# Side-chain swaps in a nanobody directed at regulatory protein TenI

## The starting design and its pose

The starting design was a nanobody (VHH) modelled against the regulatory protein TenI from Bacteroidales, where it lay across a patch made largely of helix and loop.

Target sequence: MRIIAITTEAMPAKEAEAINLLFDNGLETLHLRKPSVPEENVRQLIEQITPFYHPKIVLHDCFDLLDSFDLKGVHLNRRNPLPLQQKHLSVSRSCHSIEEAKEAGRYDYIFLSPVFDSISKAGYRKGFIGEQLTQARADGIINEKVIALGGMTAETIPYIIRYGFGGAAVLGALWGTFAEDGNLTALSERFNRLLIN

Starting nanobody sequence: EVQLVESGGGLVQPGGSLRLSCAASGRTLSIYTVGWFRQAPGQEREFVALIRSSGGKTDYSDSAKGRFTISRDNAKNTVYLQMNSLKPEDTGVYFCAALSSRGSSRVYWGQGTQVTVSS

A model of the two together, with the target as the first chain:
């Protein structure tokens, strides 16, 4: 099962160093999501990432940077709904229902969310019920192209493995308090815990 | 899928030169970005040089610029690292790595070749 990392919206200190550490430790794909950050600041961040790892980076914003860097592709969203016309460009998007996920064949992969996001807020919901996920797997809607998003932690990822997801996208469980403490060792430990599943 | 075998390491005096080879089997290297990394005992693996799959564009770490040259020979399915003006700080195990931008973002690693720069 793949782990995809999504950046926080902020630009914390040592973020490039953190990203390089994650790639050094086997992260396959990073989703660079910076909806309110000026393009020049995003460019400077990518310039600090080891160039060998640039093909692992997917942009949520600032799609013009594909002209400057050898990146993996783009993730479509409300802010940026249309892909650039480029050969070998990976295109992904978010889906918020099983019905939307039926369109996954049109993309290289999709995020299905929220799988557990509401459980962190309400303590009694999992976003989608287990029967829905079991049926979606049986119908072939959940498959290797479908990445679980929302409430993905070292504790919740084992519960979704049975539903045939191709991977999990992580944000809060990975970054934790990194923006406040800059602790690269703790970041690496959180990442390793997510991979063990 | 792709298997990588490094060769050309050895013991060399400071100021000397070595040429490392990364030979591939299973798949043609022309579709991969190929990089060289190195690791000294007790240190993290560090980037040295890369050559892109298309266009042959290269990039180097600050420590490698001006001394090392990466090149590709598609006919031999091999990537080379020419290392000149070697220093004791260049000592370590050198790994070849291959990364395709298509499909999987998995990195394929060789087993490594030892380079020792010592008088």
């Amino acid at each position: 099962m793949r782990i995809i990392a999504i950046t926080t919206e902020a630009m914390p200190a040592k973020e490039a160093e953190a990203i390089n550490l994650l790639f050094d430790n086997g992260l396959e794909t990073l989703h660079l999501r910076k909806p309110s950050v000026p393009e020049e600041n995003v460019r400077q961040l990518i310039e600090q990432i080891t160039p060998f790892y640039h093909p692992k980076i997917v942009l949520h914003d600032c799609f013009d940077l594909l002209d400057s860097f050898d990146l993996k592709g783009v993730h479509l969203n409300r802010r940026n709904p249309l892909p650039l016309q480029q050969k070998h460009l990976s295109v992904s998007r978010s889906c918020h229902s099983i019905e939307e996920a039926k369109e996954a064949g049109r993309y290289d992969y999709i995020f299905l969310s929220p799988v557990f996001d509401s459980i962190s807020k309400a303590g009694y919901r999992k976003g989608f019920i287990g029967e829905q996920l079991t049926q979606a797997r049986a119908d072939g809607i959940i498959n290797e192209k479908v990445i679980a998003l929302g409430g993905m932690t070292a504790e919740t990822i084992p519960y979704i493995i049975r539903y045939g997801f191709g991977g999990a996208a992580v944000l809060g469980a990975l970054w934790g308090t990194f923006a406040e403490d800059g602790n690269l060792t703790a970041l690496s430990e959180r990442f390793n815990r997510l991979l063990i599943n | 899928e792709v298997q990588l075998v490094e060769s050309g390491g050895g013991l060399v005096q400071p100021g000397g030169s070595l040429r490392l080879s990364c030979a591939a089997s299973g798949r043609t290297l022309s579709i991969y970005t190929v990089g060289w990394f190195r690791q000294a005992p007790g240190q993290e693996r560090e980037f040295v040089a890369l050559i892109r799959s298309s266009g042959g564009k290269t990039d180097y770490s600050d420590s490698a610029k001006g001394r090392f040259t990466i090149s590709r020979d598609n006919a031999k399915n091999t990537v080379y690292l020419q290392m000149n003006s070697l220093k004791p700080e260049d000592t370590g195990v050198y790994f070849c790595a291959a990364l395709s931008s298509r499909g999987s973002s998995r990195v394929y690693w060789g087993q490594g070749t030892q380079v020792t720069v010592s008088s």

Residues are numbered sequentially along each chain, not by an antibody scheme. Every structure and outcome described here reflects a computational prediction of the interface, and none was measured at the bench.

The interface was centred on the target's Phe52. Around this aromatic ring the nanobody gathered Thr33 of CDR1, Leu50 of CDR2, the framework residues Phe37 and Phe47, and Ala97, Leu99 and Val107 of CDR3. The neighbouring target residue, Pro51, lay against the binder's Phe47, Leu50 and Asp59.

The surrounding contacts were more polar. In CDR3, the backbone of Gly103 hydrogen-bonded to the target's Lys72, while Ser105 bonded to the same lysine and, through its backbone, to the target's Lys56. The binder's Arg52 rested against the target's Asp70, and its Glu44 sat near the like-charged Asp24 of the target. Each new design was built on and compared with the best one so far, called the baseline.

## Design 1: R106D

The CDR3 swap R106D left predicted binding essentially unchanged. Arg106 had only grazed the target's Glu28, and the aspartate placed a negative charge near that glutamate. Like charges repel, but the pair apparently cost little, perhaps because water screened so loose a contact. The starting design remained the baseline.

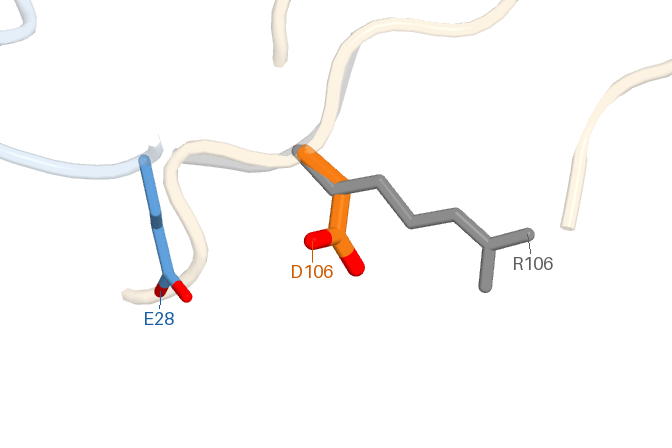
The R106D swap beside the target's Glu28, with the old side chain in gray, the new one in orange and the target residue in blue. Dashes in these pictures mark polar contacts in a single prediction; the text follows the consensus of the predictions, so the two can differ.

## Design 2: T33F and L50W

Together, T33F in CDR1 and L50W in CDR2 were predicted to diminish binding greatly. Thr33 had lain against the target's Phe52, and Leu50 against both Pro51 and Phe52. With the two aromatic replacements, the nanobody could no longer be placed reliably. The rings probably crowded the space that Phe52 needed, although neither swap was tested alone, and both were dropped.

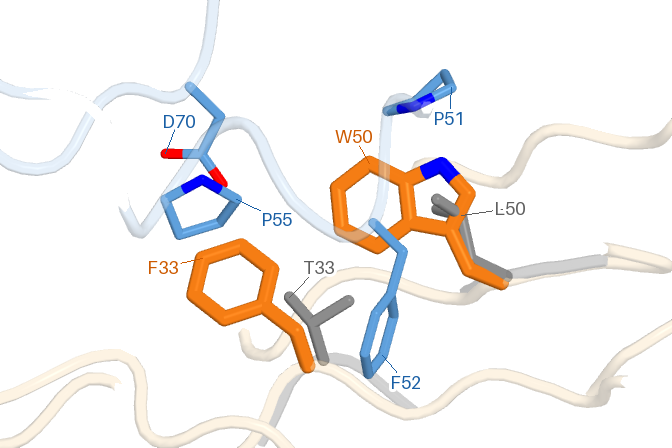
The T33F and L50W swaps with the target's Pro51, Phe52, Pro55 and Asp70.

## Design 3: G35E

With G35E in CDR1, the nanobody was predicted to bind far more weakly. Gly35 had made only marginal contact with the target's Phe52, and the glutamate variant yielded no dependable pose. Because glycine has no side chain, it may have served by leaving room beside the ring, where a long, charged group would fit poorly. Glycine was retained.

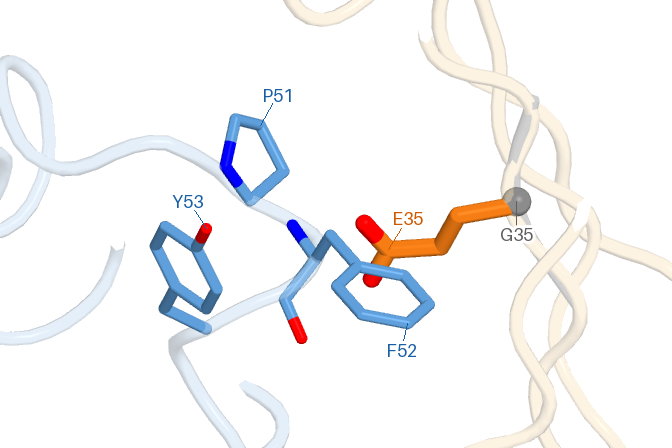
The G35E variant laid onto the earlier pose, with the target's Pro51, Phe52 and Tyr53.

## Design 4: T33E and G35S

Predicted binding was much weaker after the paired CDR1 swaps T33E and G35S. Both positions had faced the target's Phe52, but the nanobody now adopted a different pose, in which Glu33 and Ser35 each hydrogen-bonded to the target's Tyr159. The new bonds evidently did not make up for the original arrangement, which the more polar pair may have disfavored. The baseline stood.

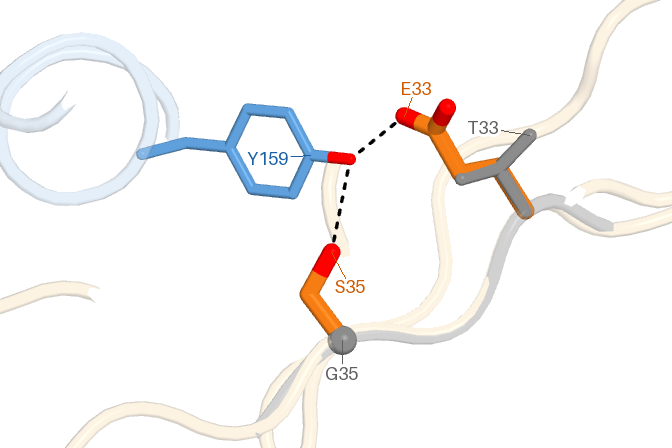
The T33E and G35S swaps near the target's Tyr159, with the old binder laid onto the new pose.

## Design 5: G35L

The swap G35L was predicted to diminish binding sharply. Where Gly35 had just brushed the target's Phe52, leucine left the complex without a trustworthy structure. A hydrophobic residue had thus fared as badly as a charged one, which suggested that the difficulty at position 35 was one of space. The swap was discarded.

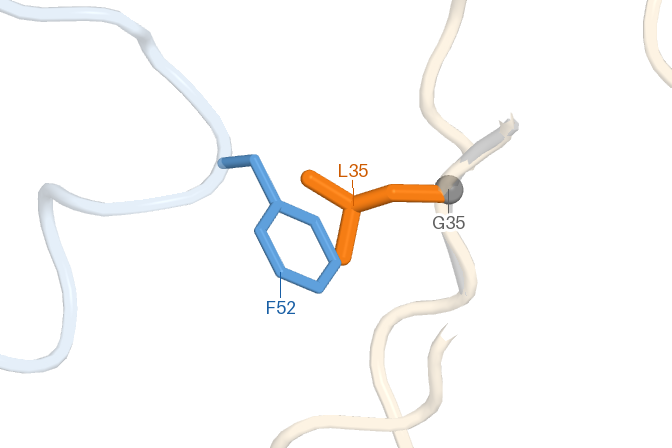
The G35L variant laid onto the earlier pose, beside the target's Phe52.

## Design 6: D59Y and R102F

A design carrying D59Y in CDR2 and R102F in CDR3 was predicted to bind much more weakly. Tyr59 kept the contact that aspartate had made with the target's Pro51, and Phe102 reached the target's His88, whereas Arg102 had lacked a steady partner. The contacts therefore did not explain the loss, and neither swap was kept.

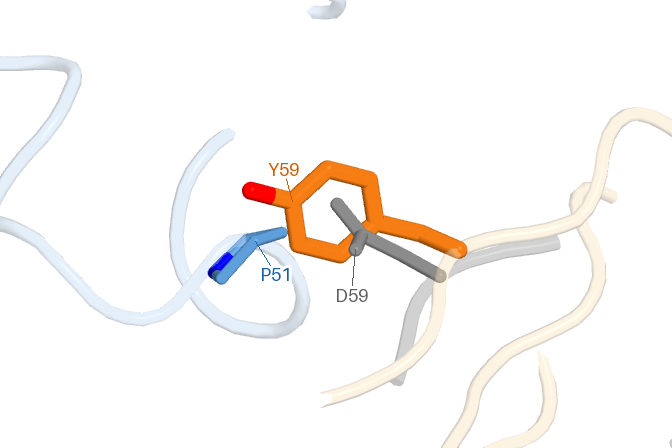
The D59Y swap beside the target's Pro51.

## Design 7: V34M

The CDR1 swap V34M was predicted to boost binding. Methionine, like valine before it, only skimmed the target's Phe52, so no new contact accounted for the gain. This position usually points into the core of a nanobody, and the longer side chain may have adjusted how its neighbours were presented. The design became the baseline, and Met34 was carried forward.

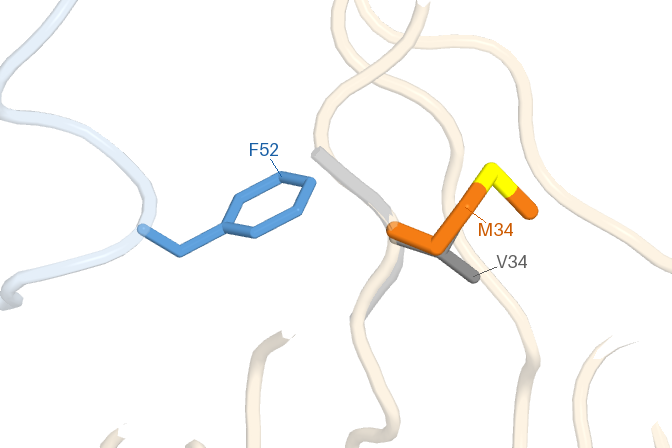
The V34M swap beside the target's Phe52.

## Design 8: S105A

Predicted binding was weaker with S105A in CDR3. Alanine preserved both the backbone hydrogen bond and the packing that Ser105 had made with the target's Lys56, but without a hydroxyl it lost the bond to the target's Lys72. Giving up that bond with nothing in return was a plausible cause. The baseline kept its serine.

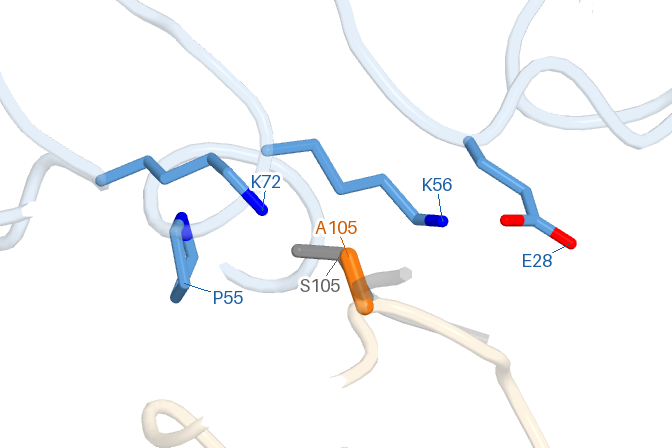
The S105A swap among the target's Glu28, Pro55, Lys56 and Lys72.

## Design 9: Y32H

The Y32H variant, altered in CDR1, was predicted to bind more weakly. Neither tyrosine nor histidine engaged the target consistently. Elsewhere, the binder's Glu44 no longer sat close to the target's Asp24, but separating like charges should not in itself do harm. The contacts left this result unexplained, and the swap was set aside.

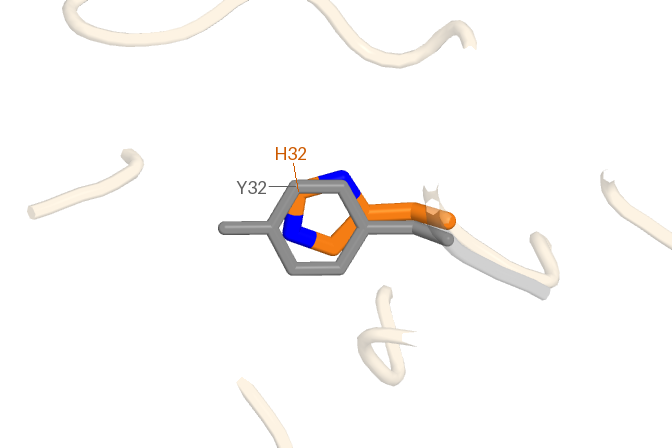
The Y32H swap, with no target residue near enough to be drawn.

## Design 10: G103L and S105A

Combining G103L with S105A in CDR3 was predicted to diminish binding severely. Gly103 and Ser105 had tied the loop to the target's Lys72 and Lys56, and the variant had no reliable pose. The decline exceeded that for S105A alone, which implicated the leucine, possibly because it was too bulky or could not adopt glycine's backbone shape. Both swaps were dropped.

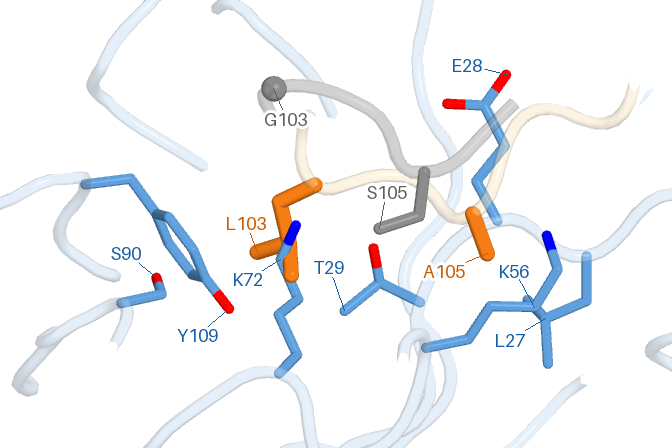
The G103L and S105A variant laid onto the earlier pose, with target residues including Glu28, Thr29, Lys56 and Lys72.

## Design 11: A97F and A98F

With A97F and A98F at the base of CDR3, predicted binding was far weaker. Ala97 had pressed against the target's Phe52 and Ala98 had scarcely reached it, but with two phenylalanines no convincing complex emerged. Overfilling of the space around the ring was a likely reason, though the blame could not be divided between the swaps. The alanines stayed.

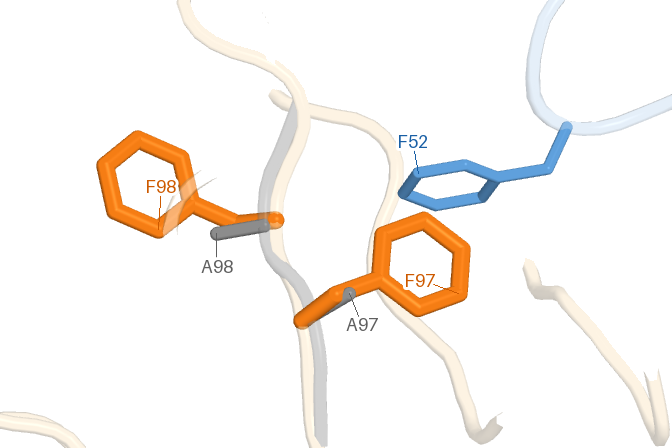
The A97F and A98F variant laid onto the earlier pose, beside the target's Phe52.

## Design 12: T33Q and S105G

The nanobody bearing T33Q in CDR1 and S105G in CDR3 was predicted to bind more tightly. Gln33 still lay against the target's Phe52, as threonine had, and added a hydrogen bond to that residue's backbone. Gly105 kept the backbone bond to the target's Lys56 but gave up serine's packing there and its bond to the target's Lys72.

Glutamine is slender and uncharged, and may have reached the backbone without crowding the ring. Its new bond could have offset the lost hydroxyl, or glycine could have let the loop settle in a way that alanine did not. Neither swap was isolated, so the credit belonged to the pair, which joined Met34 in the new baseline.

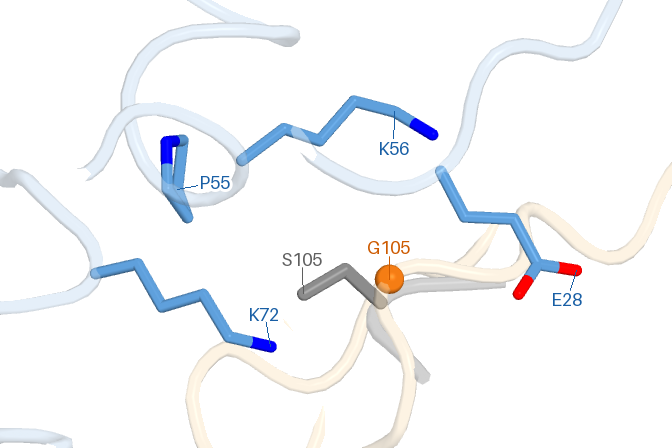
The S105G swap among the target's Glu28, Pro55, Lys56 and Lys72.

## Design 13: L50I and D59S

The CDR2 swaps L50I and D59S were predicted to diminish binding substantially. Ile50 touched the target's Pro51 and Phe52 just as leucine had, whereas Ser59 retained little of aspartate's contact with Pro51. So modest a change hardly explained so large an effect, and isoleucine's different branching or the missing charge may have contributed. The baseline was unchanged.

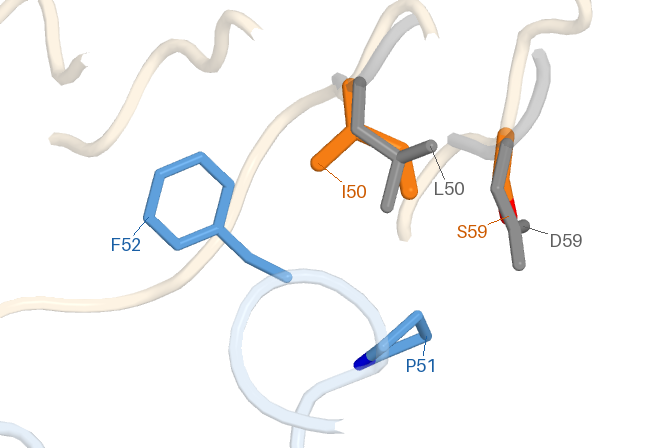
The L50I and D59S swaps beside the target's Pro51 and Phe52.

## Design 14: S104R

Predicted binding became much weaker with S104R in CDR3. In the baseline, the backbone of Ser104 hydrogen-bonded to the target's Thr29. Arginine instead formed a salt bridge with the target's Asp108, and the backbone bond from the binder's Gly103 to the target's Lys72 disappeared. Accommodating the long side chain seemed to have pulled the loop from its anchors, and serine was retained.

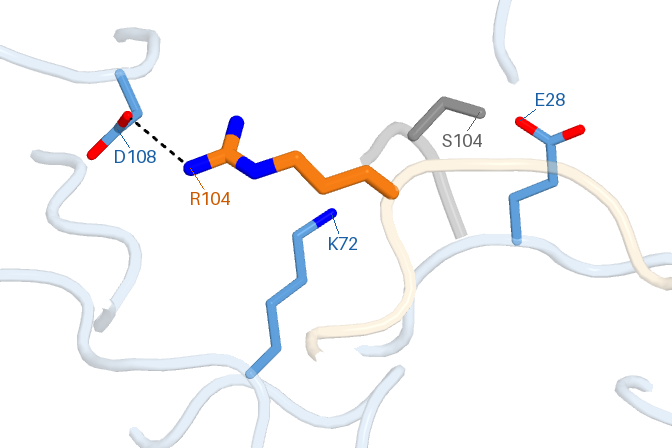
The S104R swap with the target's Glu28, Lys72 and Asp108.

## Design 15: D59W

The single CDR2 swap D59W was predicted to diminish binding. Asp59 had rested on the target's Pro51, while tryptophan, for all its surface, found no stable partner. As with the tyrosine in design 6, there was no sign that an aromatic ring here improved on the small acidic residue. The swap was not adopted.

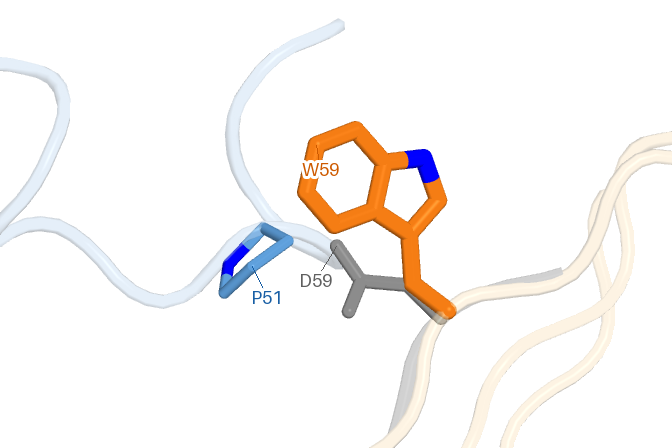
The D59W swap beside the target's Pro51.

## Design 16: L50M and G105A

With L50M in CDR2 and G105A in CDR3, the design was predicted to bind far more weakly. Met50 maintained contact with the target's Pro51 and Phe52, and Ala105 maintained the backbone bond to the target's Lys56. However, the salt bridge that the binder's Arg52 made with the target's Asp70 in the baseline was lost. Either swap might have shifted the interface enough to break it, and neither was kept.

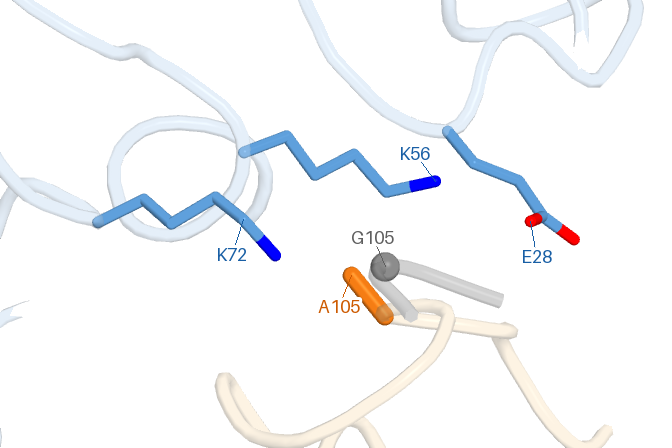
The G105A swap among the target's Glu28, Lys56 and Lys72.

## Design 17: R52Q

The CDR2 swap R52Q made predicted binding far weaker. The binder's Arg52 had both leaned on the target's Asp70 and paired with its charge, and the glutamine variant could not be positioned with any certainty. Shorter and neutral, glutamine cannot form a salt bridge, so the result suggested that this pairing helped to hold the pose. Arginine remained.

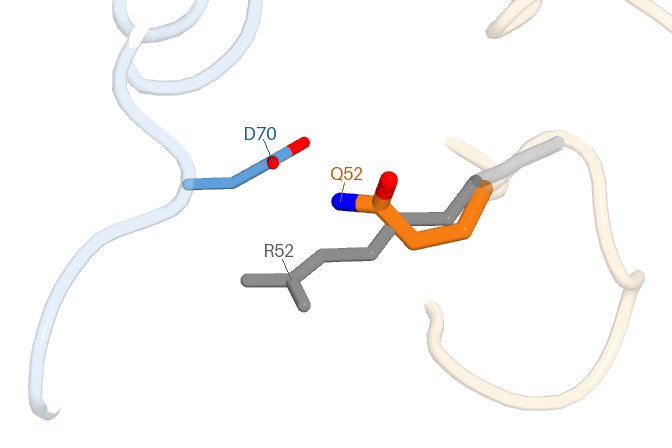
The R52Q variant laid onto the earlier pose, beside the target's Asp70.

## Design 18: A97S

After A97S in CDR3, predicted binding was about the same. Serine lay against the target's Phe52 as alanine had, probably because the two are close in size. The binder's Asp59 lost its contact with the target's Pro51 at no evident cost, which argued against that contact alone explaining the earlier results at position 59. The baseline kept Ala97.

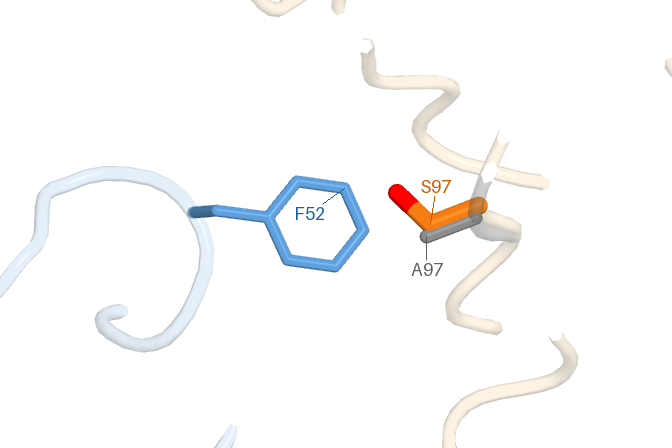
The A97S swap beside the target's Phe52.

## The final design: T33Q, V34M and S105G

The best design overall was design 12, which carried T33Q, V34M and S105G. It was predicted to bind far more tightly than the starting nanobody, and its interface was modelled with confidence.

Final nanobody sequence: EVQLVESGGGLVQPGGSLRLSCAASGRTLSIYQMGWFRQAPGQEREFVALIRSSGGKTDYSDSAKGRFTISRDNAKNTVYLQMNSLKPEDTGVYFCAALSSRGSGRVYWGQGTQVTVSS

The enclosure around the target's Phe52 was preserved. Polar contacts absent at the start ran from the binder's Gln33 and Arg45 to the backbones of the target's Phe52 and Asp24, respectively, and from the backbone of the binder's Ser104 to the target's Thr29. The binder's Arg52 had also gained its salt bridge with the target's Asp70.

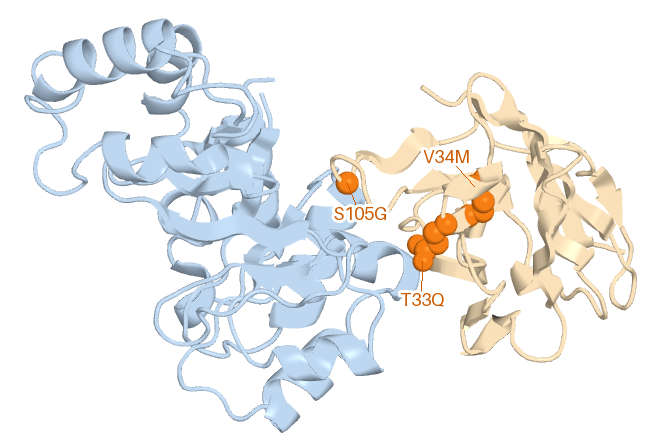
The whole final complex, with the target in pale blue, the binder in pale orange and the side chains that differ from the start as orange spheres.

## What TenI wants from a binder

The predictions favored a binder that surrounded the target's Pro51 and Phe52 while leaving them room. On the nanobody, this meant hydrophobic walls at Phe37, Phe47, Leu50, Leu99 and Val107, with glycine at position 35 and a small residue, alanine or serine, at 97. Methionine was preferred to valine at 34, and glutamine at 33 was favored in company with glycine at 105.

Around that centre, the predictions favored arginine at binder position 52, opposite the target's Asp70, and small residues at 103 to 105, whose backbone could bond to the target's Lys72, Thr29 and Lys56. No design that replaced the binder's Leu50 or Asp59 matched its baseline, although most of those carried a second swap. The changes to avoid were large rings or other bulk in the hollow for the target's Phe52, removal of the arginine facing its Asp70, and long side chains at binder positions 103 and 104, even when one offered a new salt bridge.